# Editing a minibinder against an Achromobacter biotin/lipoyl-containing protein

The starting design is an 84-residue minibinder that lays its first strand alongside a strand of the target, a biotin/lipoyl-containing protein from Achromobacter. All structures and binding outcomes here are computed, not measured.

Target sequence: MDIEVVMPAIGAGTTQGKILQWLKQSGDAVKAGDILAEIETDKAVIELEALDSGVLHRIHVPAGDTEVPVGDVIATLLSEGGAAAEAASPPPAPAAVPADAPAAH

Starting design: PPPYRFPRQRIIYSVEYFLRELGRDDPDAERELYLLGDFLRENGMRVRVRRRGGELVIIADIDSEEMANRFYELVEIFAERLRQ

Computed backbone of the complex, before any changes:
């Protein structure tokens, strides 16, 4: 399942920000609470936290001087609802421990 | 598209941003930033003061737009008192 990561509501009437740095890359595992990006605004620097666990699928807006409006999609996260990252508990039965296969089971 | 959810954020509020809000240089800016941190905490904000990369900053944990608005409002109040 794809989750859109958007430029957050910053407050104090600020309607846009710039992404200074991504701290995760496409393909990286993400846990809720991880810092995804640093955002520069005219009031402060913001560290954006992930709301969901999953895999960072795509970065839509790279770090740079581009002003990004609040609410615009800046990345896509693949969450636990898909096949992507949710195989965290693979069945270890036959493949994980090839205990000399003829072990009766 | 799913409903908007407020992404949690941390505000990193440096001496530089504080001096812009104050509108003047302040030779005691770092002391004032510690006092601002205390003021923010007394007013219910979840903040801490740390030195990061050689710069003193206030770090605030923000989980709603209303909390972000209040953070900046309290900073403005503090700065206004100093200007007077």

Binder R8, R10 and I12 form backbone hydrogen bonds with target E49, E47 and V45, respectively. Binder Y17, on the first helix, lies against the target's T41–V45 stretch, while the third helix meets the target loop bearing A9 and A12. Each candidate is made from the incumbent, the best design so far, and compared with it.

## Candidate 1

Problem: Is binding better after R8E/I11F, or not?

Solution: It is not; predicted binding is far worse. On the binder's first strand, R8 has a backbone hydrogen bond and a salt bridge to target E49. E8 loses both and puts two negative charges close together. F11 touches target I46, as I11 does. Repulsion is a plausible cause, but the larger ring may contribute too. The starting design stays.

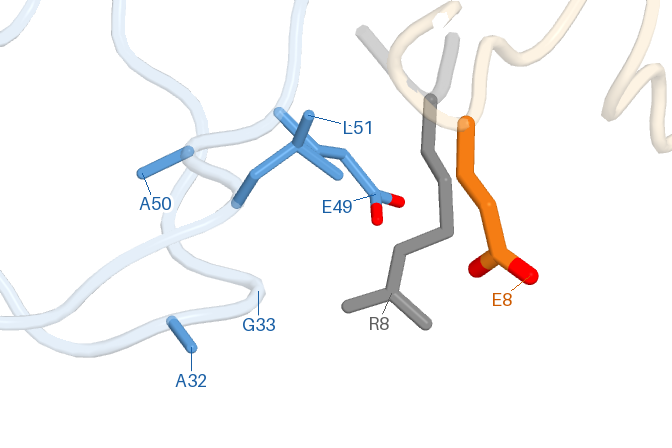
R8E near target E49, A50 and L51, with the old side chain gray, the new one orange and target residues blue. Here and below, any dashes link polar atoms that lie close in one sampled model; some don't hold up in repeat predictions, and the text doesn't count them.

## Candidate 2

Problem: Is R52Y worth synthesizing if the goal is tighter binding?

Solution: Probably not; predicted binding looks unchanged. R52, on the binder's second strand, forms a salt bridge with target E47, whereas tyrosine finds no lasting partner. That bridge appears dispensable, perhaps because water competes for both charges. The edit is not adopted.

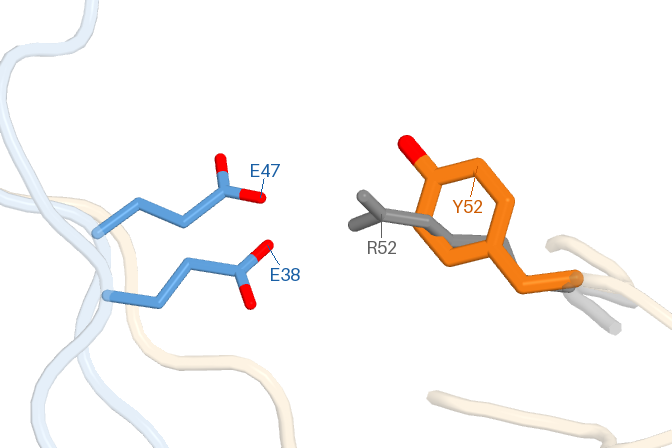
R52Y with target E38 and E47.

## Candidate 3

Problem: Is Q9V/R10K positive, negative or null for affinity?

Solution: Null, most likely, according to the prediction. Binder Q9 hydrogen-bonds to the backbone of target A9 and touches I46. Valine gives up the bond but touches both I46 and L48, possibly an even trade. Binder K10 preserves arginine's backbone bond to target E47 and salt bridge to E49. The incumbent stands.

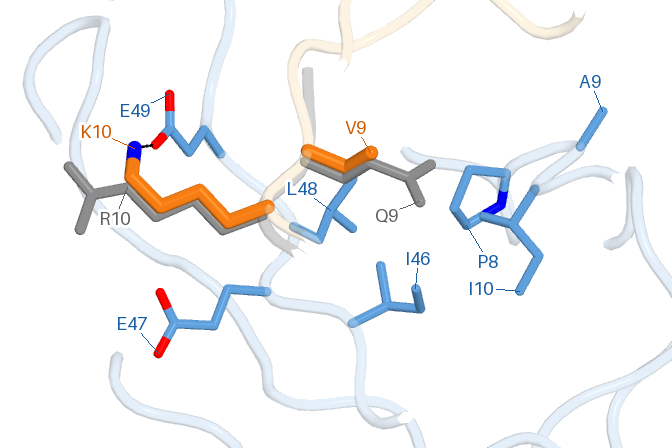
Q9V/R10K with target A9, I46, E47, L48 and E49.

## Candidate 4

Problem: A colleague thinks R5M/Q9F binds more poorly than the incumbent. Is that true?

Solution: No, it is predicted to bind more strongly. In the binder's N-terminal loop, R5 touches target L51 and forms a salt bridge with D52; methionine only grazes V6 and L51. Binder F9 gives up glutamine's hydrogen bond but nestles against target P8, I10 and I46. A ring suits this nonpolar patch and may explain the gain, though neither edit is tested alone. R5M/Q9F becomes the incumbent.

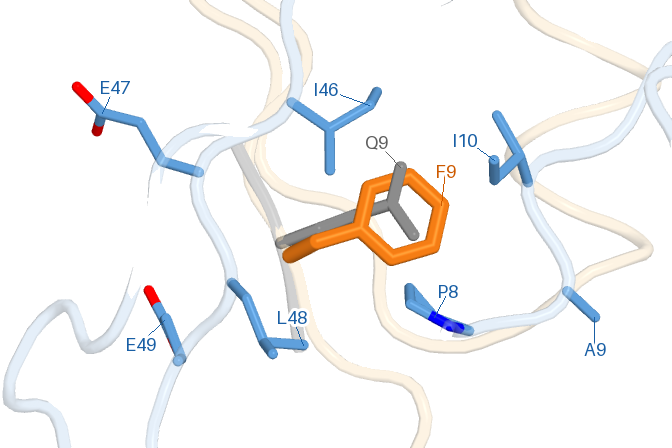
Q9F with target P8, I10, I46 and L48.

## Candidate 5

Problem: What is the expected binding outcome of Y17E?

Solution: Probably diminished binding. Binder Y17 hydrogen-bonds to the backbone of target T41 and lies across D42, K43, A44 and V45. Glutamate retains only the K43 and A44 contacts. It likely covers too little surface, and its charge may sit poorly near target D42. Tyrosine stays.

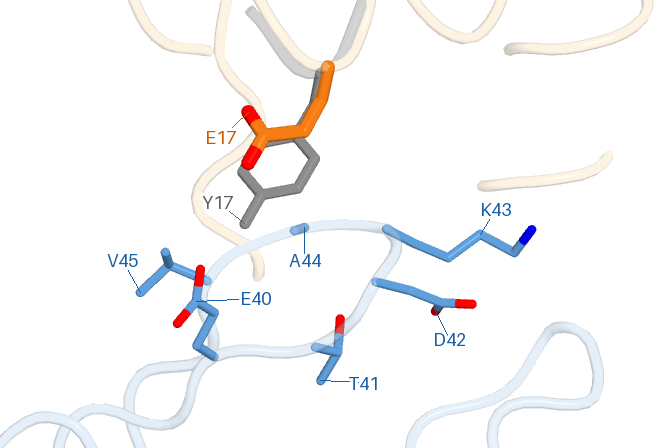
Y17E beside the target stretch from E40 to V45.

## Candidate 6

Problem: Would you keep R8K/I11E or drop it?

Solution: Drop it; predicted binding suffers badly. Binder K8 preserves what R8 does in this incumbent, a backbone bond to target E49 and contact with L51. Binder E11, however, leaves target I46 and touches A44. Placing a charge beside these nonpolar residues is the likelier problem, although the pair does not isolate it.

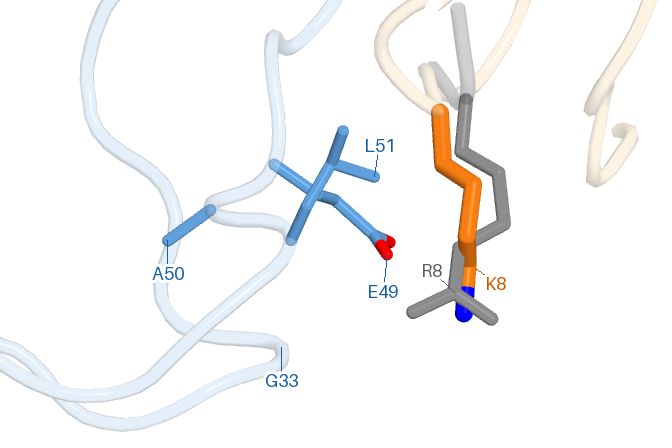
R8K with target E49, A50 and L51.

## Candidate 7

Problem: Does Y17D/Y72R improve binding, or not?

Solution: It does not; the prediction is far worse. In the incumbent, binder Y17 covers target D42–V45, and Y72 on the third helix rests against target A12 and K43. The candidate cannot be placed reliably, so its contacts are unknown. Exchanging both rings for charged groups may remove the support around target K43. Neither edit is kept.

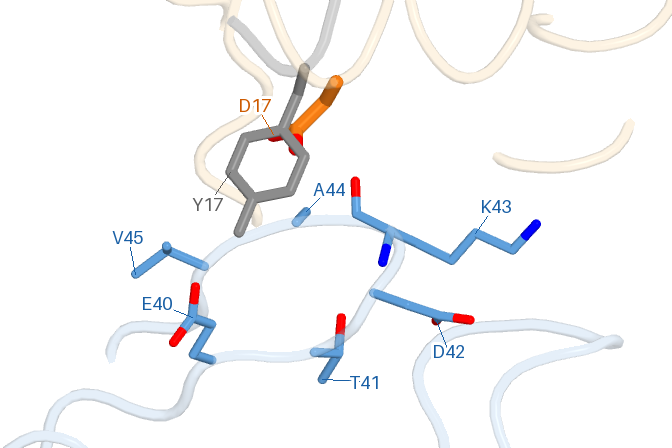
Y17D with target T41, D42, K43, A44 and V45.

## Candidate 8

Problem: For tighter binding, is I11M worth synthesizing?

Solution: No, it is predicted to bind worse. Binder M11 keeps isoleucine's contact with target I46 and adds A44. Binder R20 also gains a hydrogen bond to the backbone of target D42, and binder Y72 reaches target G11. These additions do not explain the decline. Possibly isoleucine, branched near the backbone, steadies the strand better than flexible methionine. I11 stays.

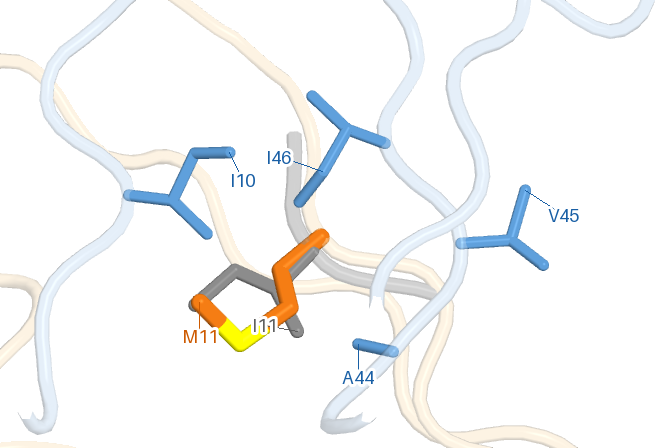
I11M near target A44 and I46, with the old binder laid onto the new pose.

## Candidate 9

Problem: Would you rate I11W/I12M positive, negative or null for affinity?

Solution: Strongly negative, by the prediction. In the incumbent, binder I11 touches target I46, while I12 bonds to the backbone of target V45 and lies against V45 and E47. No trustworthy placement emerges for the candidate. Tryptophan may be too bulky, or losing two branched residues may unsettle the strand. The incumbent remains.

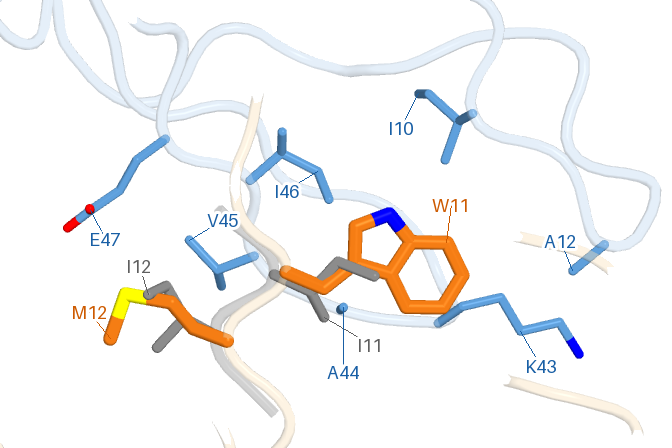
I11W/I12M with target A44, V45, I46 and E47.

## Candidate 10

Problem: Is a colleague justified in suspecting that I12L weakens binding?

Solution: No, predicted binding is comparable. Binder L12 retains the backbone bond to target V45 and the contacts with V45 and E47. This position apparently accepts a similarly sized nonpolar side chain with different branching. With nothing gained, I12 stays.

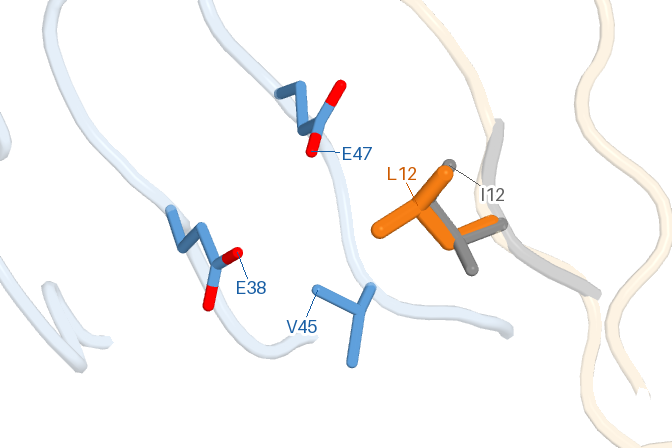
I12L with target E38, V45 and E47.

## Candidate 11

Problem: What should we expect of binding after A68L/N69P?

Solution: Probably much diminished binding. On the binder's third helix, A68 only brushes target I10 and G11, and leucine makes fuller contact with both. But binder P69 loses asparagine's hydrogen bond to the backbone of target A12, and binder E65 parts from target A9. Proline may distort the helix, masking any benefit of leucine. Both edits are discarded.

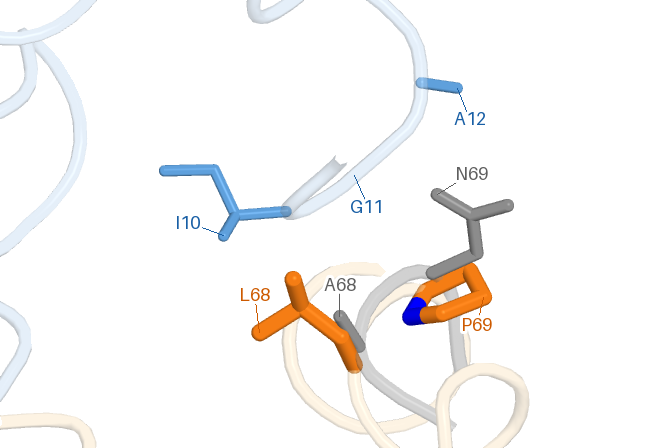
A68L/N69P with target I10, G11 and A12.

## Candidate 12

Problem: Should R8Y/I11M be kept or dropped?

Solution: Drop it; modelled binding suffers. Binder Y8 touches target E49 and L51 but lacks arginine's backbone bond to E49. Binder M11 again touches target A44 as well as I46. Since I11M is unfavorable alone, tyrosine's own effect is unclear, except that it does not rescue the candidate.

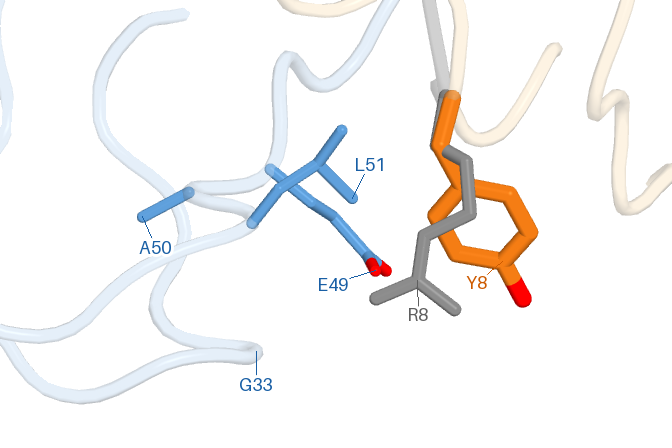
R8Y with target E49, A50 and L51.

## Candidate 13

Problem: Is binding better after Y17F, or not?

Solution: Not better; it is predicted to be essentially unchanged. Removing the hydroxyl from binder Y17 costs the hydrogen bond to target T41, yet the ring still covers D42 through V45. This suggests that the ring matters more than the bond. The incumbent keeps tyrosine.

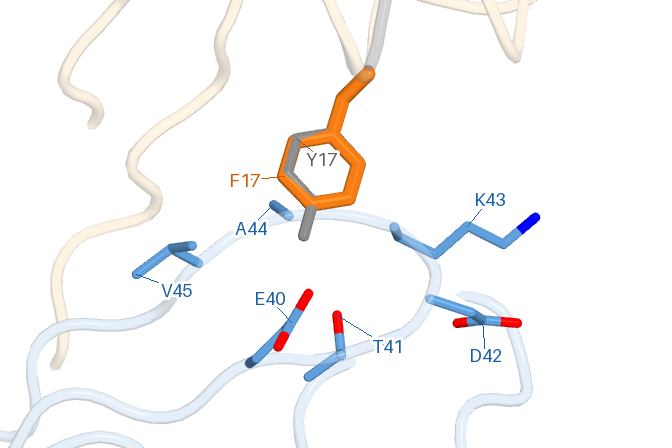
Y17F with target T41, D42, K43, A44 and V45.

## Candidate 14

Problem: Does Y17L merit synthesis if tighter binding is the aim?

Solution: No, the computation suggests worse binding. Binder L17 touches target K43 and A44 but loses T41, D42 and V45, and new contacts from binder P7 to target V6 and L48 do not compensate. Leucine and glutamate shrink the footprint alike, so the position seems to need a broad, flat ring beyond mere nonpolar character. Y17 stays.

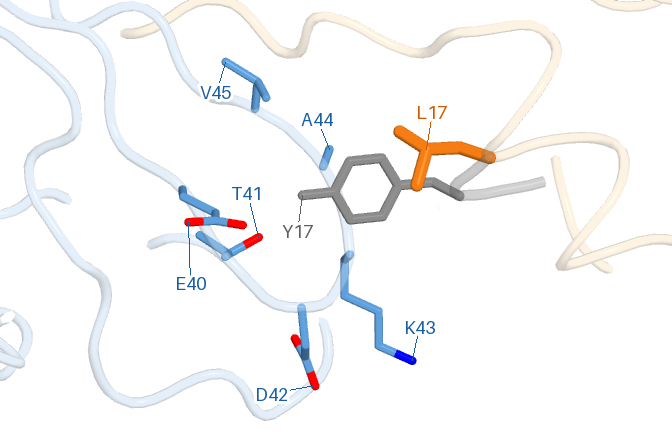
Y17L beside target D42, K43, A44 and V45.

## Candidate 15

Problem: Is the effect of Y4R on affinity positive, negative or null?

Solution: Positive, most likely, in the model. Y4, in the binder's N-terminal loop, touches target I3. Arginine instead forms a salt bridge with target E4 and leans on V6. Binder P2 gains contact with target E4, binder P3 with target M1, and binder M5 adds a backbone bond to target V6. The charge pair may help align the loop along the target's first strand. Y4R joins R5M/Q9F in the new incumbent.

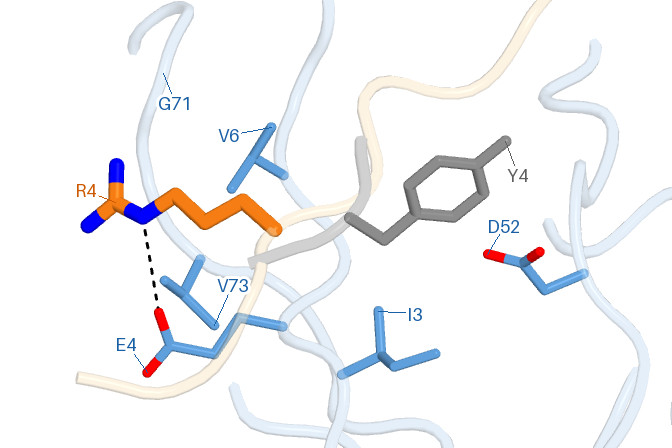
Y4R with target I3, E4 and V6.

## Candidate 16

Problem: A colleague expects M5L to bind more poorly than the incumbent. Do you agree?

Solution: Yes, the prediction supports your colleague. Binder M5 now makes backbone bonds to target E4 and V6 and touches V5, A50 and L51. Leucine keeps the E4 bond and L51 contact and adds target I3, but loses the rest. Binder P3, R4 and P7 also lose contacts, though P7 gains target L48. Methionine's longer, unbranched chain probably seats the loop better, and it stays.

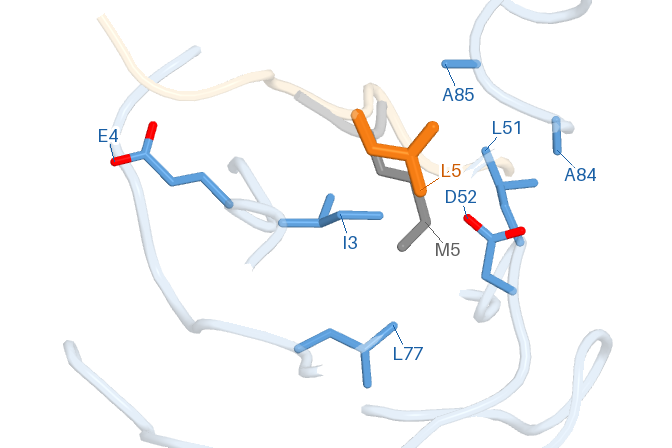
M5L with target I3, E4, L51 and D52.

## Candidate 17

Problem: What binding outcome is expected from P3W/R52H?

Solution: Probably diminished binding. Binder P3 touches target M1 and I3 and bonds to the backbone of E4; tryptophan keeps only M1. Binder R4 and M5 also lose their hold on target V6. Binder H52 gives up the salt bridge to target E47, but that loss is tolerated in R52Y, so disruption of the loop is the likelier cause. The incumbent is retained.

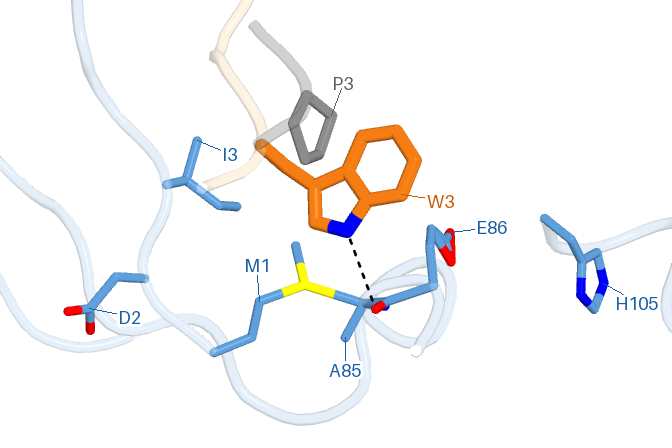
P3W with target M1, D2 and I3.

## The best design and what the target wants

Candidate 15 is the best overall, carrying Y4R/R5M/Q9F. It is predicted to bind far better than the starting design, with a confidently modelled interface.

Final design: PPPRMFPRFRIIYSVEYFLRELGRDDPDAERELYLLGDFLRENGMRVRVRRRGGELVIIADIDSEEMANRFYELVEIFAERLRQ

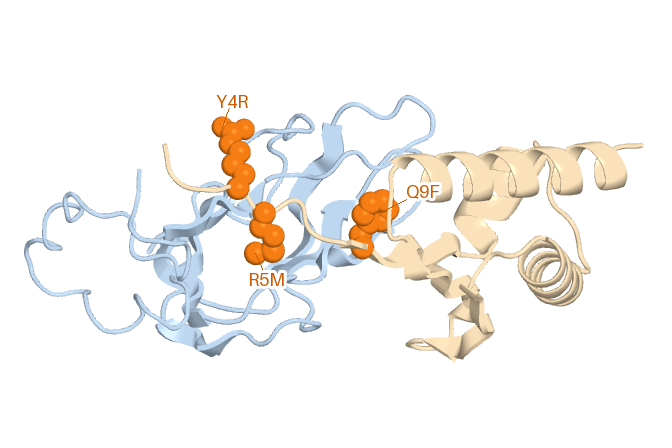
The whole final complex, with the target pale blue, the binder pale orange and side chains that differ from the start as orange spheres.

The predictions favor a binder strand paired with target V45–E49 through the backbones of binder positions 8, 10 and 12. Along it, they favor arginine at 8 beside target E49, phenylalanine at 9 against the nonpolar patch around target I10 and I46, and isoleucine at 11. Position 12 accepts isoleucine or leucine.

In the binder's N-terminal loop, they favor arginine at 4 opposite target E4 and methionine at 5 reaching target V5, A50 and L51, probably helped by proline at 3. Binder position 17 calls for an aromatic ring, with the hydroxyl optional. Binder N69 and Y72 appear worth preserving, though they are changed only in pairs, while the salt bridge from binder R52 seems expendable.

The predictions argue against replacing the binder's I11, removing its ring at 17 or putting leucine at 5. With less certainty, because the edits come paired, they also discourage negative charge facing target E49, proline in the binder's third helix and a bulky residue at binder position 3.